The binder in this study covered a mostly helical surface of a maleylpyruvate isomerase family mycothiol-dependent enzyme from Actinomycetes. A stretch of greasy side chains ran along one target helix, with a second helix beside it and loops at either end. The binder, a 65-residue miniprotein, met this surface with three strands and a helix. Nothing was measured in a lab: every structure and outcome here was a computer prediction.

Target sequence: MTDRLPAADLPNMVAALHAERAEMLNFTSSLTDDEWTAPSAATGWRIADVVAHIGATARNFYTPAGLRATFAASLEQLNEDPVDRRRNWSRADVMAEYQRASRRATTLLDVVRRTPATRVRVRLAELGRYPMGVMIGGALVFDHHTHLRHDMAPALGRPVPPTDAGRMRAVLTCVGATLIPGLRRSARRR

Starting binder sequence: MKITLELIKDGEDTVVLSEIDDDGDELSFSGPVDLDDPKDKKILKKLKKILRMIRDNNTEIVEEL

This is the structural model for those sequences.
Amino acid sequence: MTDRLPAADLPNMVAALHAERAEMLNFTSSLTDDEWTAPSAATGWRIADVVAHIGATARNFYTPAGLRATFAASLEQLNEDPVDRRRNWSRADVMAEYQRASRRATTLLDVVRRTPATRVRVRLAELGRYPMGVMIGGALVFDHHTHLRHDMAPALGRPVPPTDAGRMRAVLTCVGATLIPGLRRSARRR
Amino acid sequence: MKITLELIKDGEDTVVLSEIDDDGDELSFSGPVDLDDPKDKKILKKLKKILRMIRDNNTEIVEEL
């Protein structure tokens, strides 16, 4: 009960990630250059920096350096500031990385879900070890959902793009799978 | 769709995070909790913050803690 994640939810996570990727591309394609460099609601980050963060996070799931960072011992190492490394990138370069990395991470998830590799657990810093497929899909959907709807659209005064039940289920799966077992372990150690 | 975060005090205290879509399909997670444990309090606070971050116009969020 404690460590089980709904394996049946992986096809939904692939679909949710495709949908969030499409939403992000649609949203960013409409931005003026002034909007691209405007402050987001994430303190210290411009809109460009939020997109760069999401692209870098997606890249972490399919590169050796990114996988090593995912296995890091602390959230501080996972939160190494990849945004600083990208602050001087052109809009085109930030978008190219986002498009490529989000596509590759989605493809990786789609491949992994059909193989025994879906049972491989990965460490998310000090939070514990979780099935890789759920962490890739859930974390990326959560990252897209919250940044677009919390940090980007509101900061620009733009309509907040709607979500749907499938995307929300992917988000809740990630949240439930990472936080609820922490409660159970604390209470049950006694 | 409706998202619920609730505390059930029936024997062992239990936190339940659930979602019911408009078709009635349910996704849920539950686990025991010790409300006097600072670590469990911190996790509950983070759950509440996350639920506010994911809210949108089509989602009813109910906190029954």
């Amino acid at each position: 009960m404690t460590d089980r994640l709904p394996a049946a939810d992986l096809p939904n996570m692939v679909a949710a990630l495709h949908a969030e990727r499409a939403e992000m591309l649609n949203f960013t394609s409409s931005l003026t250059d002034d909007e691209w460099t405007a402050p987001s609601a994430a303190t210290g980050w411009r809109i460009a920096d939020v997109v760069a963060h999401i692209g870098a996070t997606a890249r972490n799931f399919y590169t050796p350096a990114g996988l090593r960072a995912t296995f890091a011992a602390s959230l501080e190492q996972l939160n190494e500031d990849p945004v600083d490394r990208r602050r001087n990138w052109s809009r085109a370069d930030v978008m190219a990385e986002y498009q490529r990395a989000s596509r590759r991470a989605t493809t990786l998830l789609d491949v992994v879900r059909r193989t025994p590799a879906t049972r491989v657990r990965v460490r998310l810093a000090e939070l514990g070890r979780y099935p890789m497929g759920v962490m890739i899909g859930g974390a990326l959907v959560f990252d897209h959902h919250t940044h677009l709807r919390h940090d980007m659209a509101p900061a620009l005064g733009r309509p907040v793009p709607p979500t749907d039940a499938g995307r929300m289920r992917a988000v809740l799966t990630c949240v439930g799978a990472t936080l609820i077992p922490g409660l159970r372990r604390s209470a049950r150690r006694r | 769709m409706k998202i619920t975060l609730e505390l059930i005090k029936d024997g062992e205290d239990t936190v339940v995070l659930s979602e019911i879509d408009d078709d009635g399909d349910e996704l849920s997670f539950s686990g025991p909790v010790d409300l006097d444990d600072p670590k469990d309090k911190k996790i509950l606070k983070k759950l509440k913050k996350i639920l506010r971050m994911i809210r949108d116009n089509n989602t009813e969020i109910v906190e029954e803690l």

At the outset, the binder's helix lay against target Phe142, His145, Val175 and Leu179, while its strands covered Leu172 through Ile180 and placed acidic side chains beside Arg169. Each mutant was compared with the parent sequence, meaning the best design up to that point.

The first mutation, D40N, changed an aspartate in the binder's helix that rested against target Leu183. The mutant ranked better and became the parent sequence. Asn40 kept that contact, leaned on target Arg184 and hydrogen-bonded to its backbone. Nearby, binder Asp34 gained a backbone hydrogen bond with Arg184, and binder Glu12 formed a salt bridge with target Arg185. An amide can donate a hydrogen bond where a carboxylate cannot, which may have helped secure this target loop.

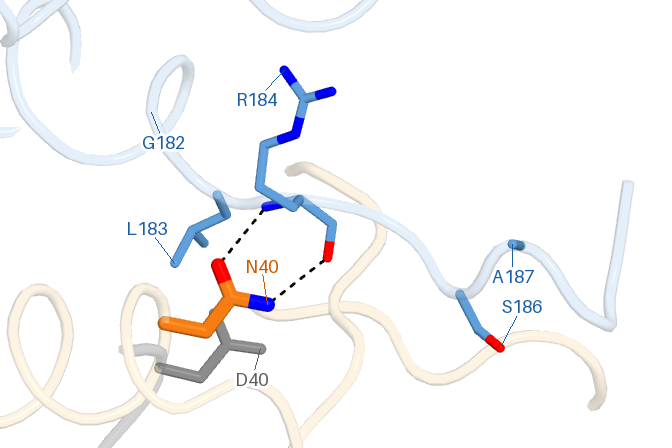
D40N beside target Leu183 and Arg184, with the old side chain in gray, the new one in orange and target residues in blue. Here and below, any dashes link polar atoms that lie close in one sampled model; only those that persist from model to model count as bonds in the text.

L51W enlarged a leucine in the binder's helix that only grazed target Leu172. Predicted binding was weaker. The tryptophan found no lasting partner, binder Phe29 lost target Ala177 and Ile180, and binder Ile54 lost its backbone hydrogen bond to target His145. The bulky ring probably shifted its neighbors, at a cost that new contacts elsewhere did not repay.

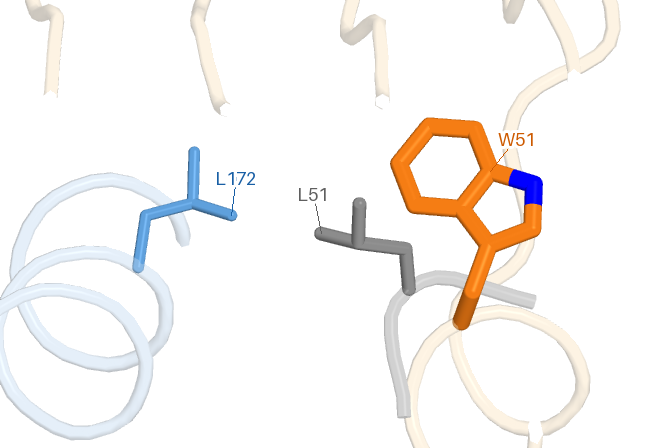
L51W shown with target Leu172.

In the binder's third strand, G31N added a side chain to a glycine that had only slight contact with target Ile180. This mutant was a better predicted binder, and the mutation was kept alongside D40N. Asn31 lay against Ile180 and hydrogen-bonded to the backbone of both Ile180 and Pro181. Backbone carbonyls at the end of a helix often lack partners, and a short amide seemed well placed to supply one.

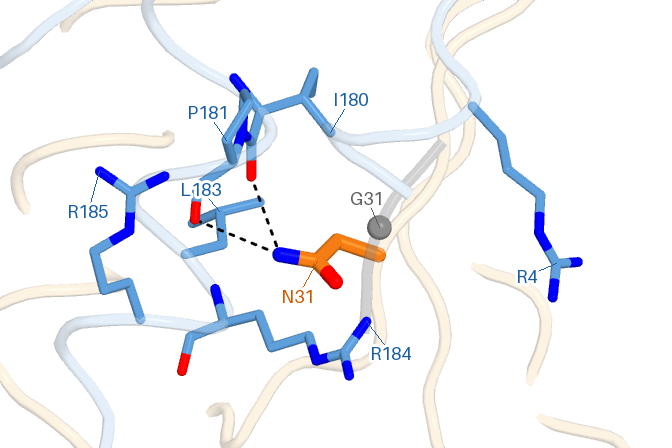
G31N near target Ile180, Pro181 and Leu183.

N40E returned to binder position 40, where the asparagine sat against target Leu183. The mutant ranked far worse. Glu40 made no consistent contact with the target, and binder Leu44 also came away from Leu183. Glutamate is longer than asparagine and, like the original aspartate, has no side-chain donor, so all three residues fit the idea that this site favored a short, neutral amide.

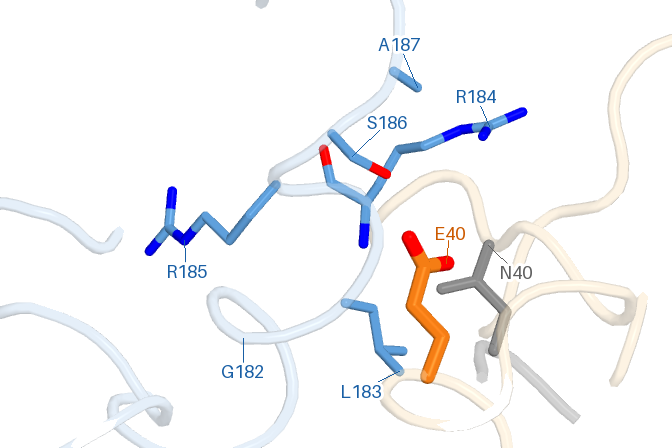
N40E beside target Leu183, Arg184 and Arg185.

V15I added one carbon to a valine in the binder's second strand, also in contact with target Leu183. Predicted binding was essentially unchanged, so the valine stayed. Isoleucine touched the same leucine and nothing new, suggesting that there was room for the extra carbon but little for it to cover.

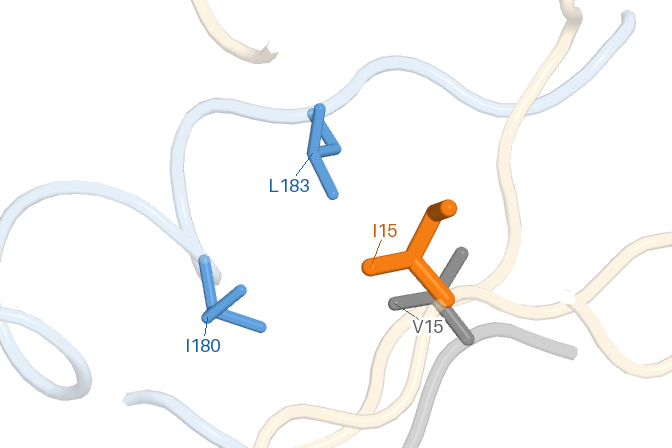
V15I with target Ile180 and Leu183.

L47P replaced a leucine in the middle of the binder's helix that pressed against target Leu179. The result was a far poorer predicted binder, which could not be placed reliably on the target. Proline lacks the backbone NH that a helix needs, so it probably distorted the helix as well as removing a hydrophobic contact.

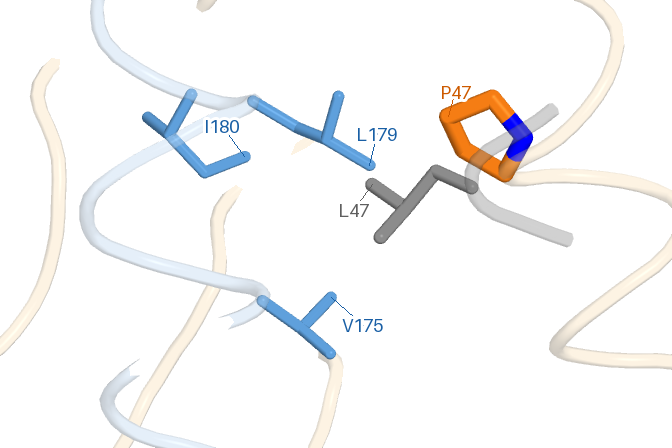
L47P, laid onto the parent's pose, near target Val175, Leu179 and Ile180.

One helical turn earlier, L44A trimmed a binder leucine that touched target Leu183. The mutant was predicted to bind much more weakly. Alanine no longer reached the target in any consistent way. It suits a helix well, so the likelier problem was the loss of hydrophobic bulk around Leu183.

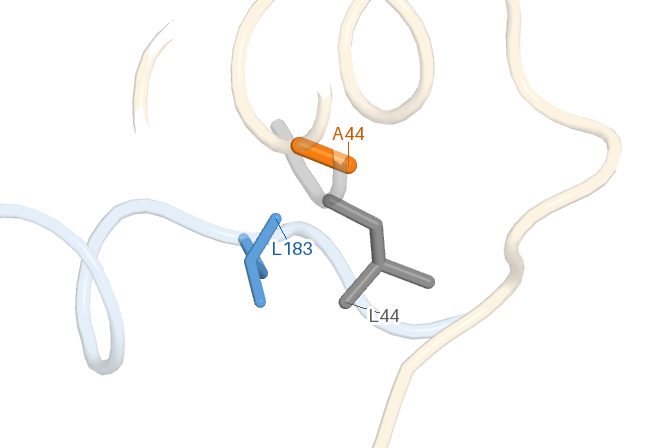
L44A opposite target Leu183.

D21E lengthened an aspartate in the binder's second strand that lay against target Arg169 and formed a salt bridge with it. Predicted binding was far weaker, and no dependable binding arrangement emerged. Since the charge was preserved, side-chain length or an effect on the binder's local shape may have mattered, but the contacts did not explain so large a drop.

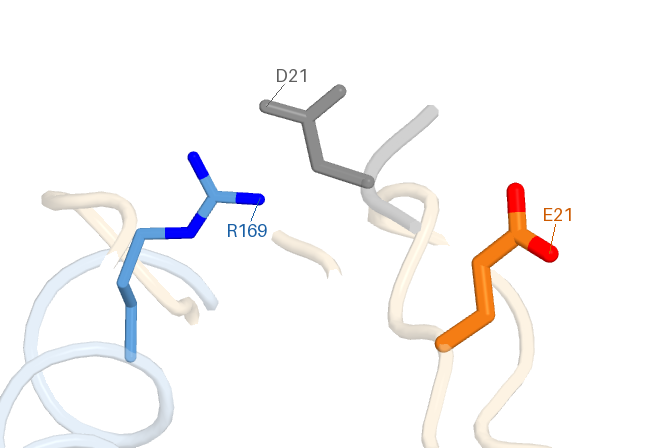
D21E, laid onto the parent's pose, beside target Arg169.

On the same strand, S18I replaced a serine that had no regular contact with the target. This mutant ranked far worse, and its position on the target was uncertain. With no interface contact to lose, the cause was unclear, although a larger, greasy side chain might have disturbed the binder's own structure.

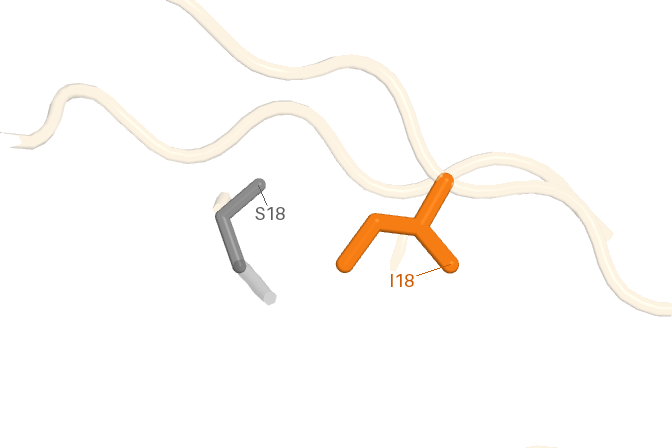
S18I, laid onto the parent's pose, with no target residue close enough to draw.

S30I altered a serine in the binder's third strand that brushed the target's Met1 and Ile180. The mutant was a poorer predicted binder. Ile30 still only skimmed Ile180, so its added hydrophobic surface went largely unused. Binder Phe29 picked up target Pro6, but neither observation clearly accounted for the decline.

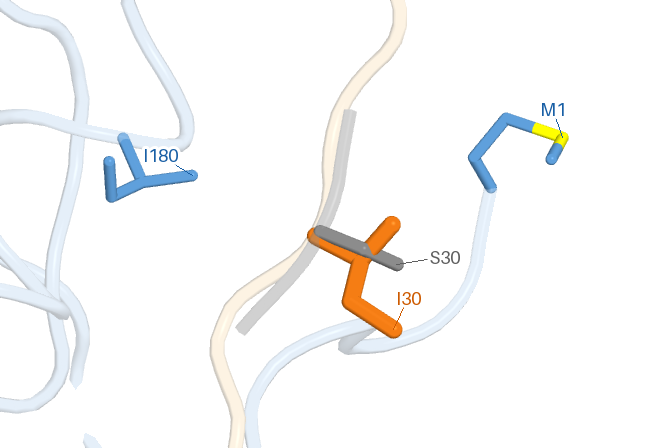
S30I near the target's Met1 and Ile180.

S30K swapped the same serine, with its light contacts to target Met1 and Ile180, for lysine. The ranking stayed about level, and serine was retained. Lys30 also just brushed Ile180, while binder Met53 lost target Thr146. Taken with the isoleucine, this hinted that position 30 was a peripheral site, more tolerant of polar side chains than of a branched hydrophobic one.

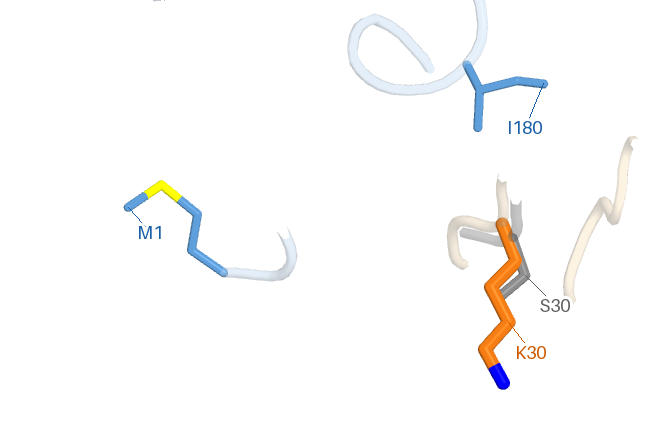
S30K near the target's Met1 and Ile180.

L44Y put an aromatic ring in place of the binder leucine that touched target Leu183. Predicted binding was much weaker. The tyrosine hardly met Leu183, and neighboring binder Ile43 lost target Leu179. Alanine had apparently been too small here and tyrosine too large or rigid, which pointed to a space fitted to leucine.

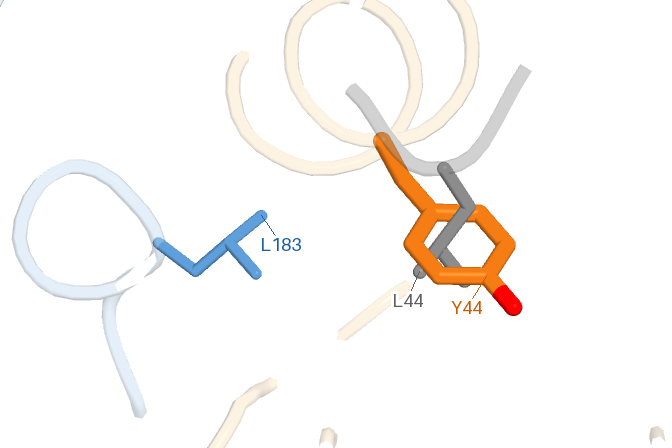
L44Y opposite target Leu183.

L27T shortened a leucine in the binder's third strand that lay along target Arg169. The mutant ranked worse. Threonine had no persistent target contact, and the backbone hydrogen bond between binder Asp25 and Arg169 disappeared. Arginine has a hydrocarbon stem beneath its charged tip, and leucine probably covered it in a way that the shorter, more polar threonine could not.

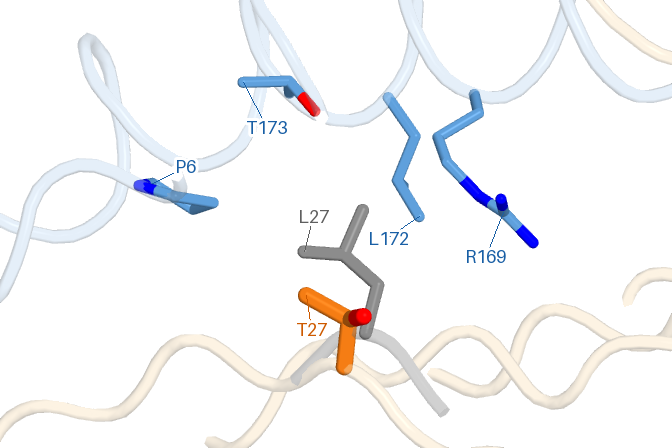
L27T with target Arg169, Leu172 and Thr173.

F29Y added a hydroxyl to the binder phenylalanine that spread across target Thr173, Gly176, Ala177 and Ile180. The mutant was predicted to bind far more weakly and had no trustworthy placement. Glycine and alanine leave a shallow hollow on a helix face, which suits a flat ring. The hydroxyl may have crowded that hollow or been buried without a partner.

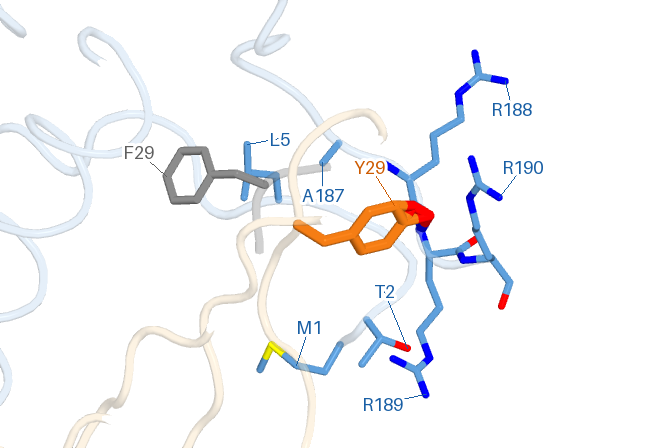
F29Y with the target's Met1, Thr2, Leu5 and Ala187 through Arg190.

F29L exchanged that same ring, seated over target Gly176 and its neighbors, for a smaller aliphatic side chain. It too ranked far worse, again without a reliable pose. Leucine is hydrophobic but cannot cover the same flat area. The two mutants together suggested that the site needed both the shape and the nonpolar character of phenylalanine.

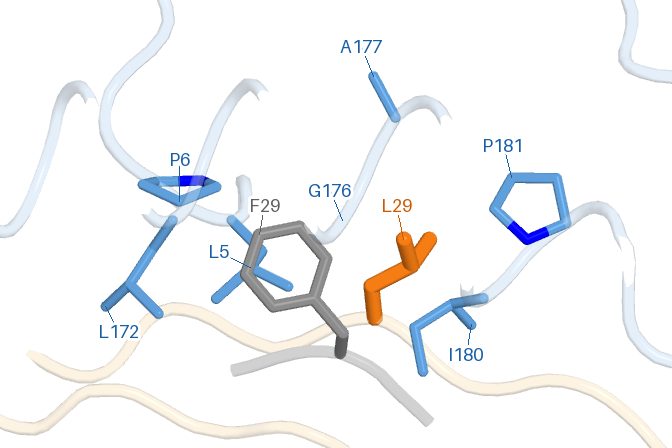
F29L, laid onto the parent's pose, near target Gly176, Ala177 and Ile180.

Next door, S28N changed a binder serine that did not regularly touch the target. Predicted binding was about the same, and the mutation was not kept. Asn28 made a glancing contact with target Asp3, and binder Met53 lost target Thr146. Exchanging one small polar residue for another probably mattered little so far toward the edge of the interface.

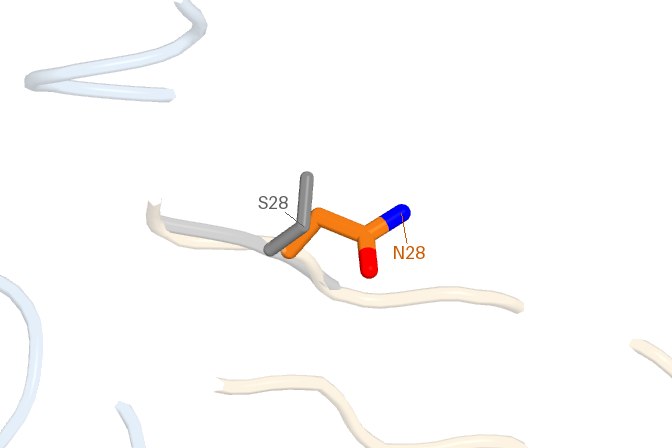
S28N, with no target residue near enough to be shown.

E19Y replaced a glutamate in the binder's second strand that formed a salt bridge with target Arg169 and touched Leu172. The mutant was predicted to bind more tightly and became the parent sequence. Tyr19 lay against target Met168, Arg169 and Leu172 and hydrogen-bonded to the backbone of Ala165, while binder Ile3 gained a contact with Met168. Arg169 lost its salt bridges with binder positions 19 and 21 and its hydrogen bond with binder Asp25. A ring covering nonpolar surface, anchored by its hydroxyl, was apparently worth more than those exposed charge pairs.

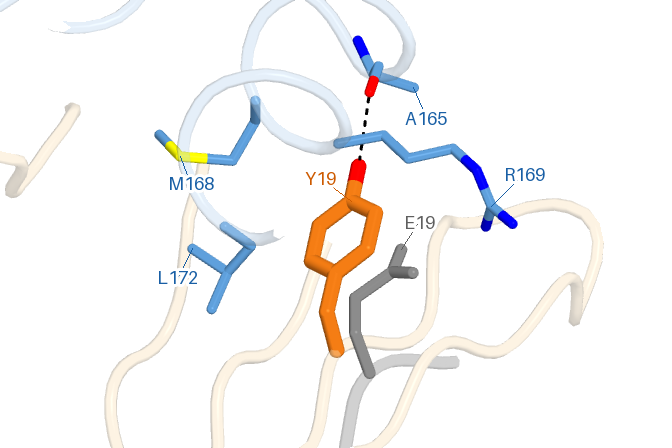
E19Y among target Ala165, Met168, Arg169 and Leu172.

In the loop after the binder's helix, D56T changed an aspartate that touched target Thr163 and hydrogen-bonded to its backbone. Predicted binding was stronger, and the mutation was carried forward. Thr56 itself only brushed target His145, Arg149 and Thr163. Elsewhere, binder Met1 reached Thr163, Phe29 reached target Leu5, and Met53 settled against target Thr146. The benefit may therefore have come from a small adjustment of the whole binder, since the threonine's own contacts did not explain it.

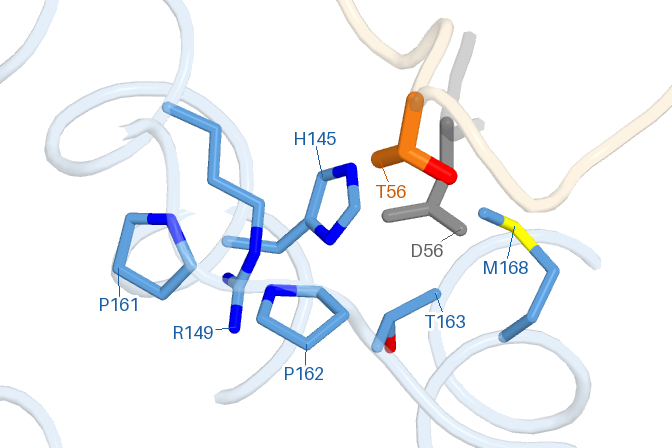
D56T near target His145, Arg149 and Thr163.

That mutant was the best design overall. It carried E19Y/G31N/D40N/D56T, ranked far better than the starting binder and had a confidently predicted interface.

Final binder sequence: MKITLELIKDGEDTVVLSYIDDDGDELSFSNPVDLDDPKNKKILKKLKKILRMIRTNNTEIVEEL

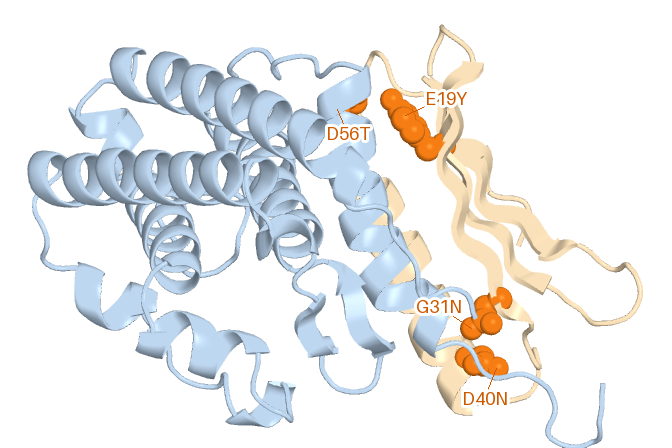
The final complex, with the target in pale blue, the binder in pale orange and the mutated side chains as orange spheres.

On this target, the predictions favored closely fitted hydrophobic side chains in the center of the interface. These were phenylalanine at binder position 29 over target Gly176 and Ala177, and leucines at 27, 44 and 47 against target Arg169, Leu183 and Leu179, respectively. Position 15 accepted valine or isoleucine. Binder Ile43, Ile50 and Ile54 extended the hydrophobic contact, though they were never varied. Around this center, the favored side chains hydrogen-bonded to the target's backbone: asparagines at 31 and 40 for the stretch from Ile180 to Arg184, and tyrosine at 19 for Ala165. Threonine was preferred to aspartate at 56.

The predictions argued against resizing the residues at 29 and 44, shortening 27, or putting proline at 47, tryptophan at 51 or isoleucine at 18 or 30. They also disfavored acids at 40 and a longer acid at 21. Overall, good shape and well-placed backbone hydrogen bonds appeared to count for more than salt bridges to target Arg169.